# Computed substitutions in a minibinder against TsaB

The target was the tRNA threonylcarbamoyladenosine biosynthesis protein TsaB from Cardiobacteriaceae.

Target sequence: MIPPNKHSTLLALDTSGPACSVALLAGGNTLQAYELEAQKHTREILPLVDKLLQKGGIEKSAIQGIIISAGPGAFTGLRVGAAVAMGLAAAWNVPLLPVSSLALLAATVQRHSGANKILAVMDARMGEVYAGLYENGACTGEDRVCAPEALPAAWFEGALVAGAGTVYADRFPTGATLAEDHYMPEAIDAFSLLDSAAWQPPLQGIELHYLRNDVVQR

Starting minibinder: MLDVKVPRPIYRLILQEYYIEVKDESDSPELKEAYKEFRNNPTKESAKRFAEELSKVVGVDFAKMFKEDD

Structure prediction before any mutation:
Amino acid sequence: MIPPNKHSTLLALDTSGPACSVALLAGGNTLQAYELEAQKHTREILPLVDKLLQKGGIEKSAIQGIIISAGPGAFTGLRVGAAVAMGLAAAWNVPLLPVSSLALLAATVQRHSGANKILAVMDARMGEVYAGLYENGACTGEDRVCAPEALPAAWFEGALVAGAGTVYADRFPTGATLAEDHYMPEAIDAFSLLDSAAWQPPLQGIELHYLRNDVVQR
Amino acid sequence: MLDVKVPRPIYRLILQEYYIEVKDESDSPELKEAYKEFRNNPTKESAKRFAEELSKVVGVDFAKMFKEDD
Repeated sequence: MIPPNKHSTLLALDTSGPACSVALLAGGNTLQAYELEAQKHTREILPLVDKLLQKGGIEKSAIQGIIISAGPGAFTGLRVGAAVAMGLAAAWNVPLLPVSSLALLAATVQRHSGANKILAVMDARMGEVYAGLYENGACTGEDRVCAPEALPAAWFEGALVAGAGTVYADRFPTGATLAEDHYMPEAIDAFSLLDSAAWQPPLQGIELHYLRNDVVQR
Repeated sequence: MLDVKVPRPIYRLILQEYYIEVKDESDSPELKEAYKEFRNNPTKESAKRFAEELSKVVGVDFAKMFKEDD
């Protein structure tokens, strides 16, 4: 059996930040929908999925895989998104692909900016960032959570620094190149990440590795 | 409308995760009572009642969109 690929009909979900987005890949075409209101974002996952299937004329039985951002990010949003993704995948009997939220942010930045070396930074609150270094879509530094000053200086060399973590830009090395636009992860960019991890069975469970398995303790 | 039959453990996980998200912003005695009943005696009926009360707070009709599979 060939794992799902770019020619498959795929659903992607992102609940890692204050916004929720869903995307559908079908017949080489993509559709995306968002909920930008923070108090509603996880509540809208299923209505947004339903909307995209209707808009695309795609039966739920045609879905061949589900991609879910698995963190780092907003703890409660990630847990809800993972649970919903597992439920859909189990109900439809399709595999899951958990992807890094930082990889997704980097892919979004690359699509909009054209930059190939991206230091993706999310606001982890309390003066910290979630950060990862991405070159041509591939992680070339281990994703981490830390104070901005603890990021390796080498990560900034030739990189476009992008994401909500740029709120801490005064704590980056002098001469860091900051994205002019404010970027968030977008589910549509998950379709560029199909080789970033292994597809897994729906009942295996999703590990939020970038939060050091905090989800498991619940 | 999306209508999805979800295995029991995952269905119940979905309900619990949404409850955690909304419990501090909601002052619904009915939801709190339904959650307590479900936690103390987790049956298909108590899960359905919890989903119904949760739907009222969340604004998503869980009873129509998700169904607990056996």

All structures and effects described here are computed predictions from a structural model; they are plausible, but none has been tested by experiment.

## Y18F + V58F + K64F

In the starting design, the first parent, binder Y18 on helix 1 lay against target T42, V80 and V84, and its side chain hydrogen-bonded to the backbone of T42. Binder V58 on helix 3 rested on target R43, while K64, in a loop, had no lasting contact. The triple substitution was predicted to yield a binder that, compared to the parent, gripped the target far less firmly. The parent was kept. The model could not place the variant on the target with confidence, so no new contacts can be described. Phenylalanine lacks the hydroxyl of tyrosine, and losing that hydrogen bond may have contributed, but the three substitutions cannot be separated.

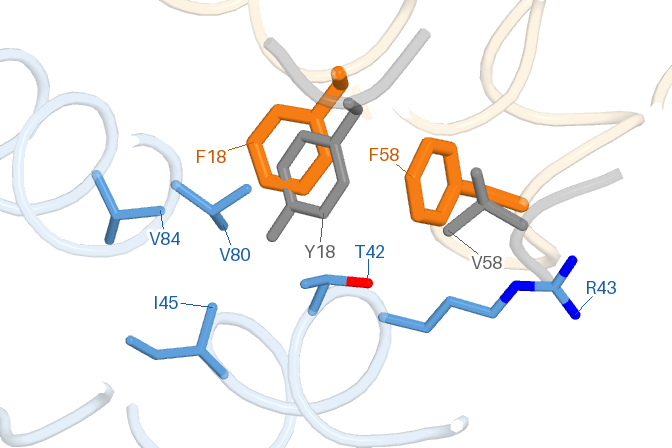
Close-up of Y18F and V58F, with the old side chains in gray, the new ones in orange and target residues T42, R43, I45, V80 and V84 in blue. The close-ups each come from a single predicted structure, whose polar contacts are dashed; the discussion ignores those that don't recur across predictions.

## V4S

Binder V4, in the loop before helix 1, packed against target A91. Predicted binding strength for the V4S variant seemed much lower than for the parent, which was retained. S4 made no lasting contact with the target. Elsewhere, binder L2 lost its backbone hydrogen bond to D50, and I14 no longer reached V84. A likely reason is that serine, small and polar, offers less hydrophobic surface to an alanine than valine does.

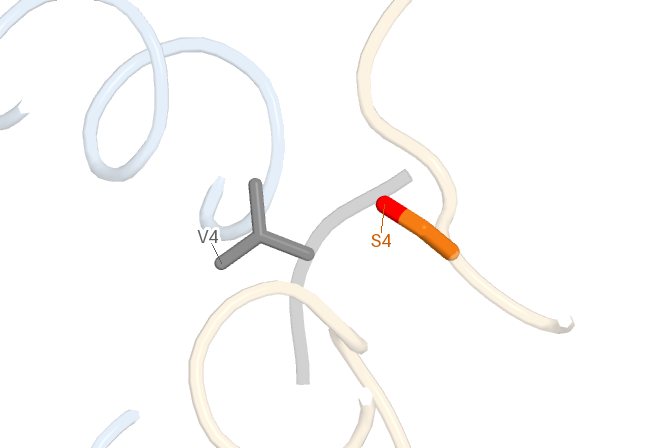
Close-up of V4S, with the old binder laid onto the new pose; no target residue is close enough to be drawn.

## K5V + I14V + V58D

Binder K5, in the N-terminal loop, only grazed target A91. I14 on helix 1 packed against A83 and V84, and V58 on helix 3 against R43. The combined variant was predicted to behave as a compromised binder, and the parent stayed in place. V5 still only grazed A91. V14 kept A83 but lost V84, and D58 exchanged its contact with R43 for a salt bridge to target K40. Binder E21 gained a hydrogen bond to T76 and F66 a contact with G87, while V60 lost P47. Valine is smaller than isoleucine, which may explain the lost contact with V84; how much each substitution mattered is unknown.

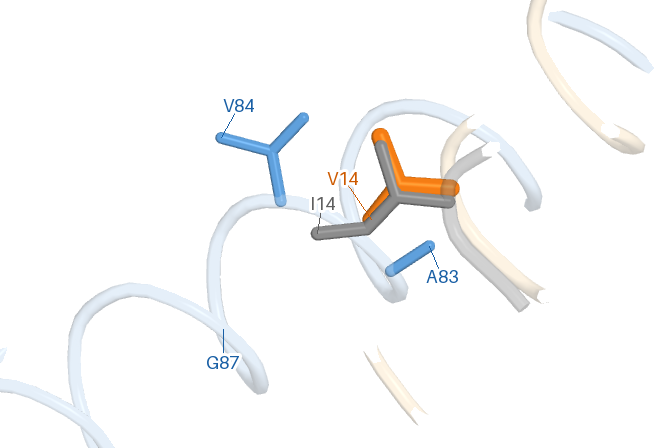
Close-up of I14V, with target residues A83, V84 and G87.

## L2H + V22F

Binder L2, near the start of the chain, packed against target V49, D50 and W92, and its backbone hydrogen-bonded to D50. V22 on helix 1 made slight contact with R43. Together, the substitutions were predicted to yield a binder that held the target much less firmly than the parent, which was not replaced. No reliable placement emerged for the variant. Histidine is more polar than leucine and may suit the hydrophobic surface of V49 and W92 less well, though V22F could also have played a part.

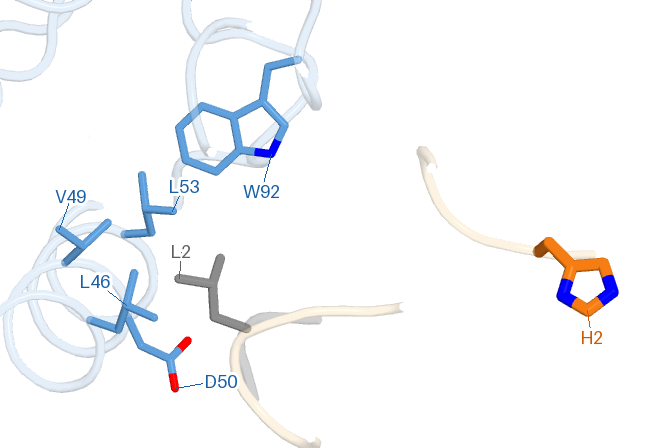
Close-up of L2H, with the variant laid onto the earlier design's pose and target residues L46, V49, D50, L53 and W92.

## I10L + E17H + E21A

All three positions lie on binder helix 1. I10 packed on target M86. E17 lay along R79 and V80 and formed a salt bridge with R79, and E21 packed on T42 and hydrogen-bonded to it. Predicted binding strength for the triple variant seemed far lower than for the parent, which was kept. L10 preserved the contact with M86. H17 touched R79, V80 and A83 but formed no salt bridge, and A21 only skimmed T42, T76 and V80. Binder M1 gained a backbone hydrogen bond to D50. Loss of the negative charge facing R79 is a plausible contributor, but the effects were not isolated.

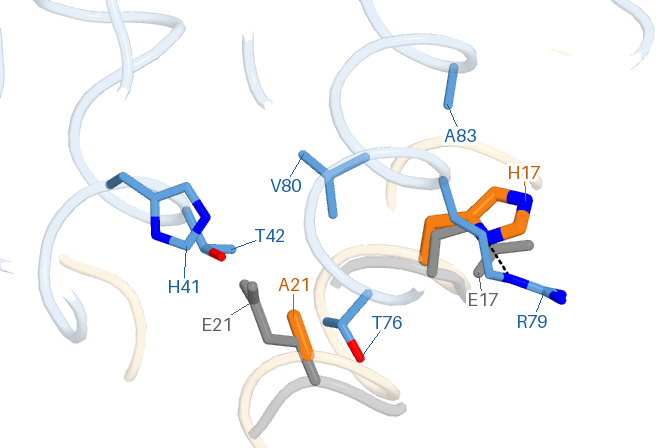
Close-up of E17H and E21A, with target residues H41, T42, T76, R79, V80 and A83.

## I14M + E17D

Binder I14 packed against target A83 and V84, one helical turn from E17, which contacted R79 and V80 and formed a salt bridge with R79. The double variant was predicted to behave as a severely compromised binder, so the parent was unchanged. M14 kept A83 but not V84. D17 still lay against R79 and V80, without the salt bridge, and binder L13 lost its contact with A83. Aspartate has the same charge as glutamate but a shorter side chain, so it may hold the salt bridge less dependably. The share of I14M remains open.

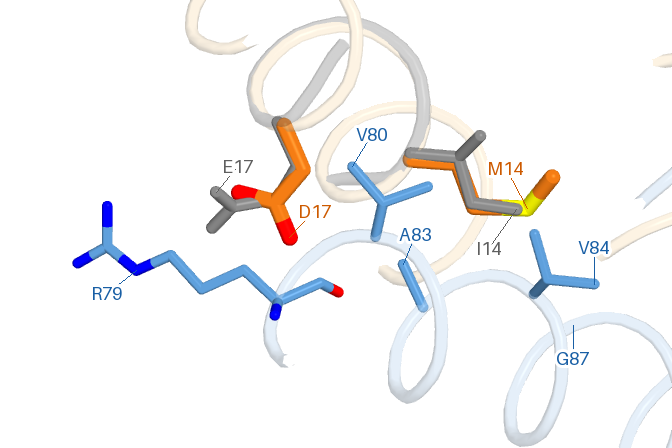
Close-up of I14M and E17D, with target residues R79, V80, A83, V84 and G87.

## Y18V + V58D + V60I

Binder Y18 packed against target T42, V80 and V84 and hydrogen-bonded through its side chain to the backbone of T42. V58 contacted R43, and V60, in the loop after helix 3, contacted R43 and P47. This combination was predicted to yield a binder that gripped the target far less firmly than the parent, which was retained. The model gave no trustworthy arrangement of the complex. Valine has neither the aromatic ring nor the hydroxyl of tyrosine, so Y18V may have removed both kinds of contact, but the other two substitutions cannot be excluded as causes.

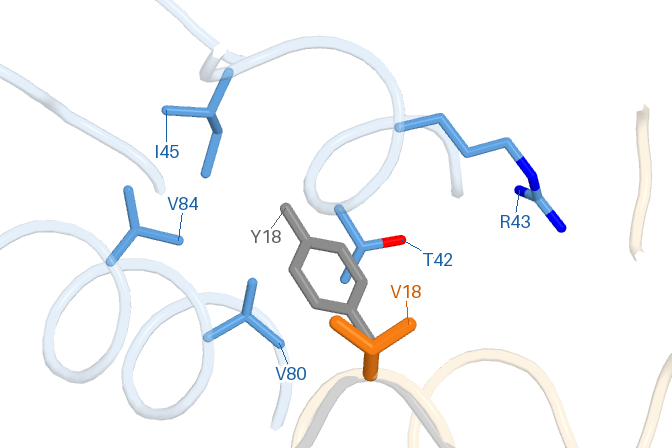
Close-up of Y18V, with target residues T42, R43, I45, V80 and V84.

## D3Q + L13G

Binder D3, in the N-terminal loop, made a backbone hydrogen bond to target K60. L13 on helix 1 packed on A83. Predicted binding strength for the double variant seemed much lower than for the parent, which was not replaced. Again, the model settled on no dependable placement. Glycine has no side chain with which to cover A83, a likely part of the loss; the effect of D3Q alone is unknown.

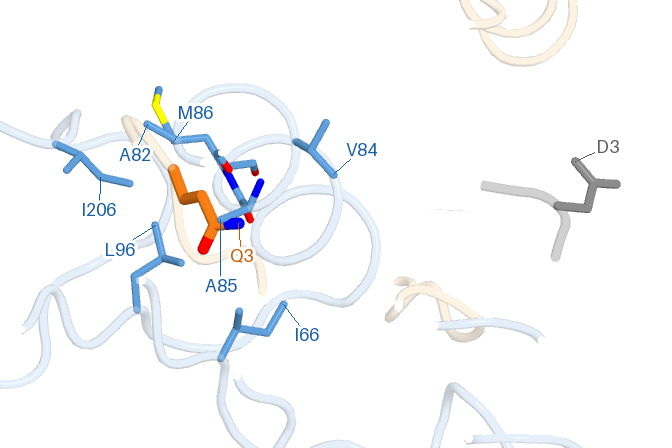
Close-up of D3Q, with the variant laid onto the earlier design's pose and target residues I66, G81, A82, V84, A85, M86, L96 and I206.

## I20F + E21L

Binder I20 on helix 1 had no lasting contact with the target, whereas its neighbor E21 packed on target T42 and hydrogen-bonded to it. The double variant was predicted to behave as an improved binder, and both substitutions were carried forward in a new parent. F20 made slight contact with T76. L21 packed against T42, R43, T76 and V80, while Y18 lost both its hydrogen bond to the T42 backbone and its packing on that residue. The hydrophobic side chain of leucine probably suits V80 better than a charged one, although the contribution of I20F was not separated.

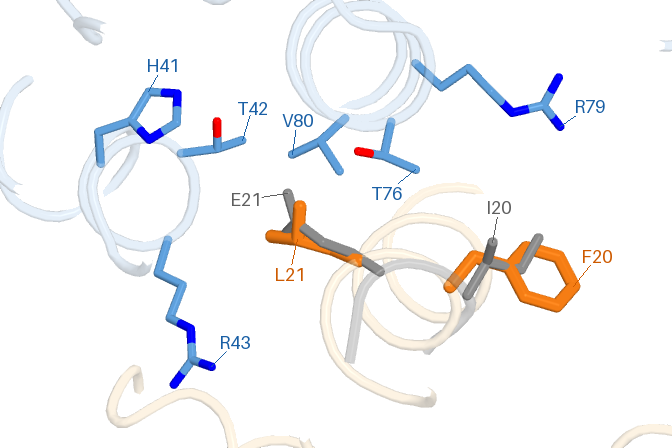
Close-up of I20F and E21L, with target residues H41, T42, R43, T76, R79 and V80.

## E52K

Binder E52 on helix 3 had no lasting contact with the target. E52K was predicted to yield a binder that gripped the target about as firmly as the parent, which was kept without this substitution. K52 also made no lasting contact, consistent with a position outside the interface.

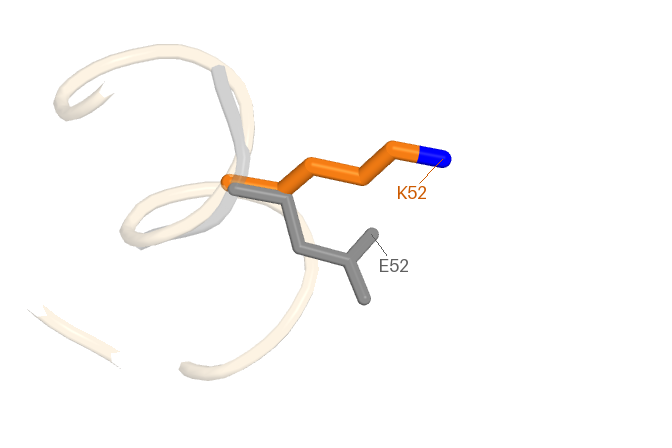
Close-up of E52K; no target residue is close enough to be drawn.

## M1A + K5F + F66Y

Binder M1 lightly touched target D50 and Q54, K5 grazed A91, and F66, in the C-terminal loop, packed on L46 and L88. Predicted binding strength for the triple variant seemed about level with the parent, which was retained. A1 still brushed D50 and F5 still grazed A91, but Y66 had no lasting contact. Binder L2 lost its backbone hydrogen bond to D50 and its packing on W92, and V4 also lost W92. The contacts do not explain why these losses came without a clear predicted penalty.

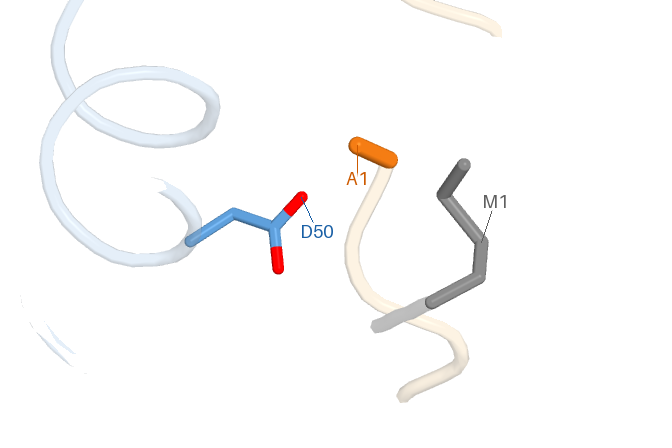
Close-up of M1A, with the old binder laid onto the new pose and target residue D50.

## F66M

In the parent, binder F66 packed against target L46 and L88. The F66M variant was predicted to behave as an improved binder, and the substitution joined I20F and E21L in the new parent. M66 itself made no lasting contact. Binder D3 gained a salt bridge with K60, while V4 lost A91, F62 lost L46 and M65 lost P47. The new pairing of opposite charges may have helped, but the contacts as a whole do not clearly account for the gain.

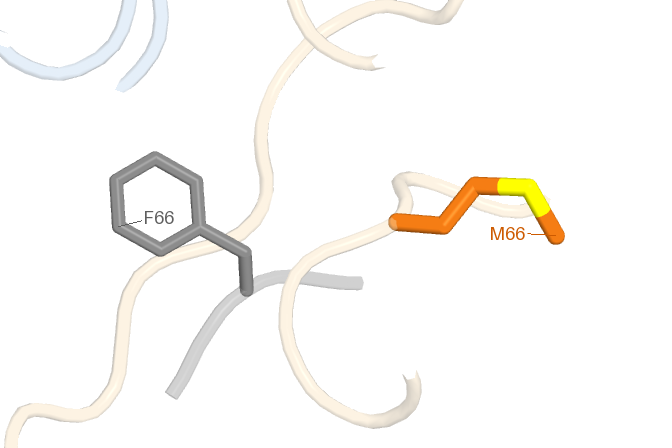
Close-up of F66M, with the old binder laid onto the new pose; no target residue is close enough to be drawn.

## L31F + A47S + E52K

Binder L31 on helix 2 and A47 and E52 on helix 3 all lacked lasting contact with the target. The triple substitution was predicted to yield a binder that gripped the target more firmly than the parent, and all three changes were carried forward. None of the new side chains made a lasting contact, and binder I10 lost its packing on L203. The interface therefore offers no explanation, and the gain cannot be assigned to any one substitution.

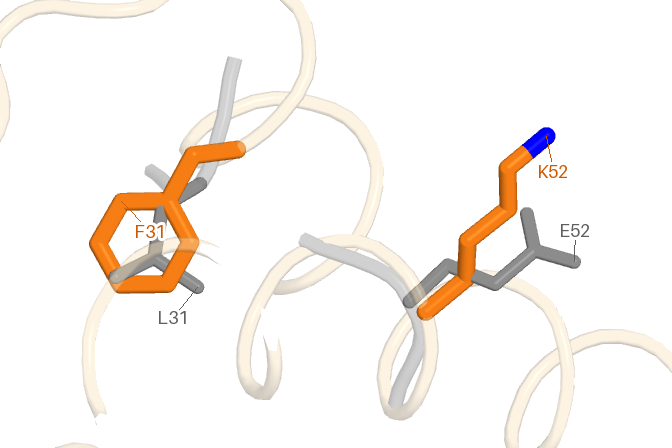
Close-up of L31F and E52K; no target residue is close enough to be drawn.

## V4W

Binder V4 now packed on target L88. Predicted binding strength for the V4W variant seemed lower than for the parent, which was kept. W4 reached L46, V49, D50, K60, L88 and W92. Binder I10 gained G87, Y18 gained L46, and E17 gained a salt bridge with R218. However, L2 lost its packing on V49 and its backbone hydrogen bond to D50, and D3 lost its backbone hydrogen bond to K60. The much larger tryptophan may have disturbed these neighbors, outweighing its own added contacts.

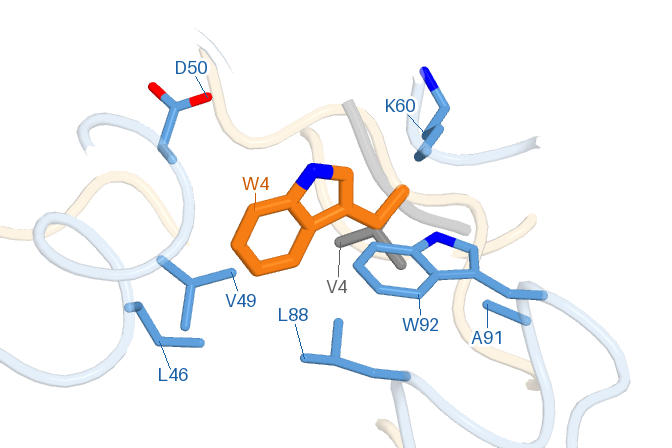
Close-up of V4W, with target residues L46, V49, D50, K60, L88, A91 and W92.

## L21F

Binder L21 packed against target T42, R43, T76 and V80. The L21F variant was predicted to behave as a compromised binder, leaving the parent in place. F21 contacted H41, T42, T76 and V80 but not R43. Binder I10 gained L203, and Y18 regained its hydrogen bond to the T42 backbone. The bulkier aromatic ring may fit this site less well than leucine, even with similar hydrophobic character.

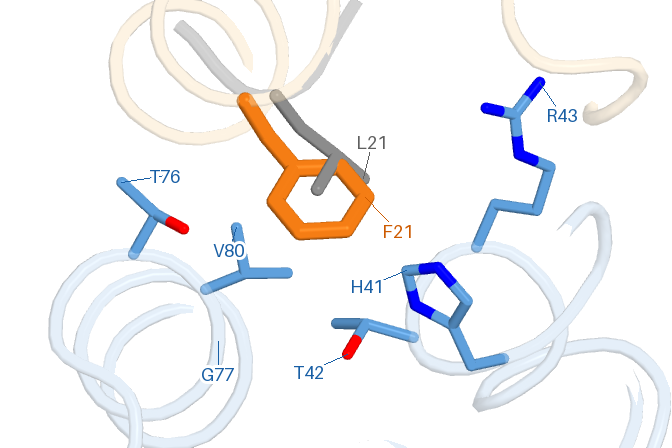
Close-up of L21F, with target residues H41, T42, R43, T76, G77 and V80.

## E17D + F20L + L21Q

Binder E17 packed on target R79, V80 and A83 and formed a salt bridge with R79. F20 only grazed T76, and L21 covered T42, R43, T76 and V80. The triple variant was predicted to yield a binder that gripped the target less firmly than the parent, which remained unchanged. D17 kept the salt bridge but lost A83, and L20 merely brushed R79. Q21 hydrogen-bonded to T42 and packed on T42 and V80. Binder I10 gained L203, and Y18 recovered its packing and hydrogen bond at T42, but L13 lost A83 and M86, and V60 lost P47. Polar glutamine probably replaces leucine's hydrophobic contacts poorly, though the three effects remain entangled.

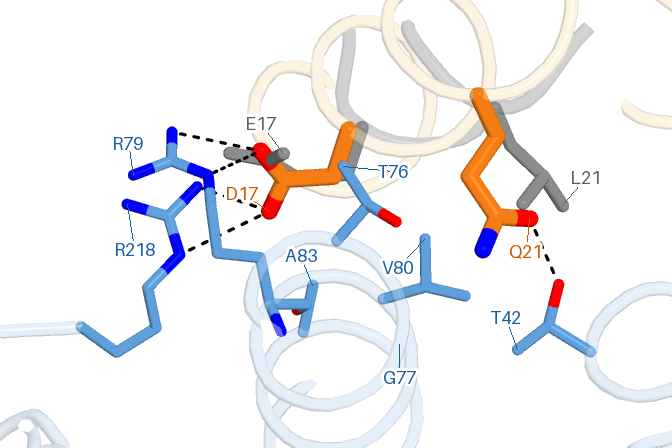
Close-up of E17D and L21Q, with target residues T42, T76, G77, R79, V80, A83 and R218.

## The best design overall

The best design was the last parent, carrying I20F, E21L, L31F, A47S, E52K and F66M. It was predicted to bind far more strongly than the starting design.

Final binder: MLDVKVPRPIYRLILQEYYFLVKDESDSPEFKEAYKEFRNNPTKESSKRFAKELSKVVGVDFAKMMKEDD

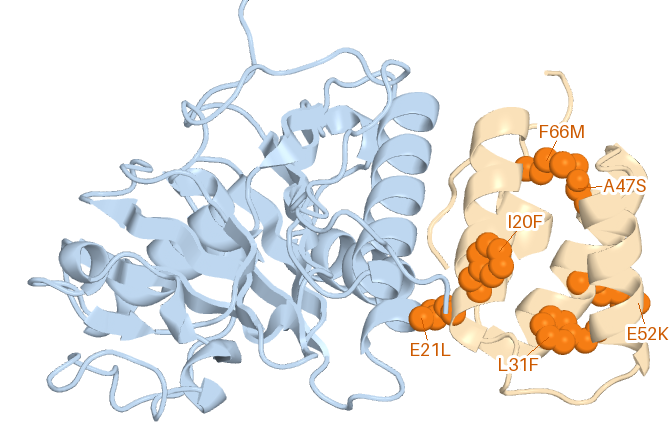
The whole final complex, with the target in pale blue, the binder in pale orange and the side chains that differ from the start shown as orange spheres.

## What this target wants from a binder

The predictions favor a hydrophobic face on binder helix 1, with I10, L13 and I14 against target A83, V84 and M86. Changes at L13 and I14 accompanied weaker predicted binding, but never alone. At position 21, leucine was favored over phenylalanine in a direct comparison; glutamate, alanine and glutamine also appeared in weaker designs, though their effects were not isolated.

Beside this face, glutamate at position 17 suits the positive charge of target R79. Histidine and aspartate there came only with other changes, all in weaker designs. Y18 is best kept as tyrosine, with the same reservation. Its hydrogen bond to T42 appears dispensable, since the final design lacks it.

In the N-terminal loop, position 4 favors a modest hydrophobic residue: both serine and tryptophan, each tested alone, were predicted to weaken binding. L2 should probably stay hydrophobic against V49 and W92, and D3 can pair with K60, but neither was tested alone. V58, beside R43, was likewise replaced only in weaker combinations.

The predictions therefore advise against polar or oversized replacements at positions 4 and 21, and against removing the negative charge at position 17. Not every gain came from contacts: F66M helped although M66 touched nothing steadily, and L31F, A47S and E52K lay away from the target.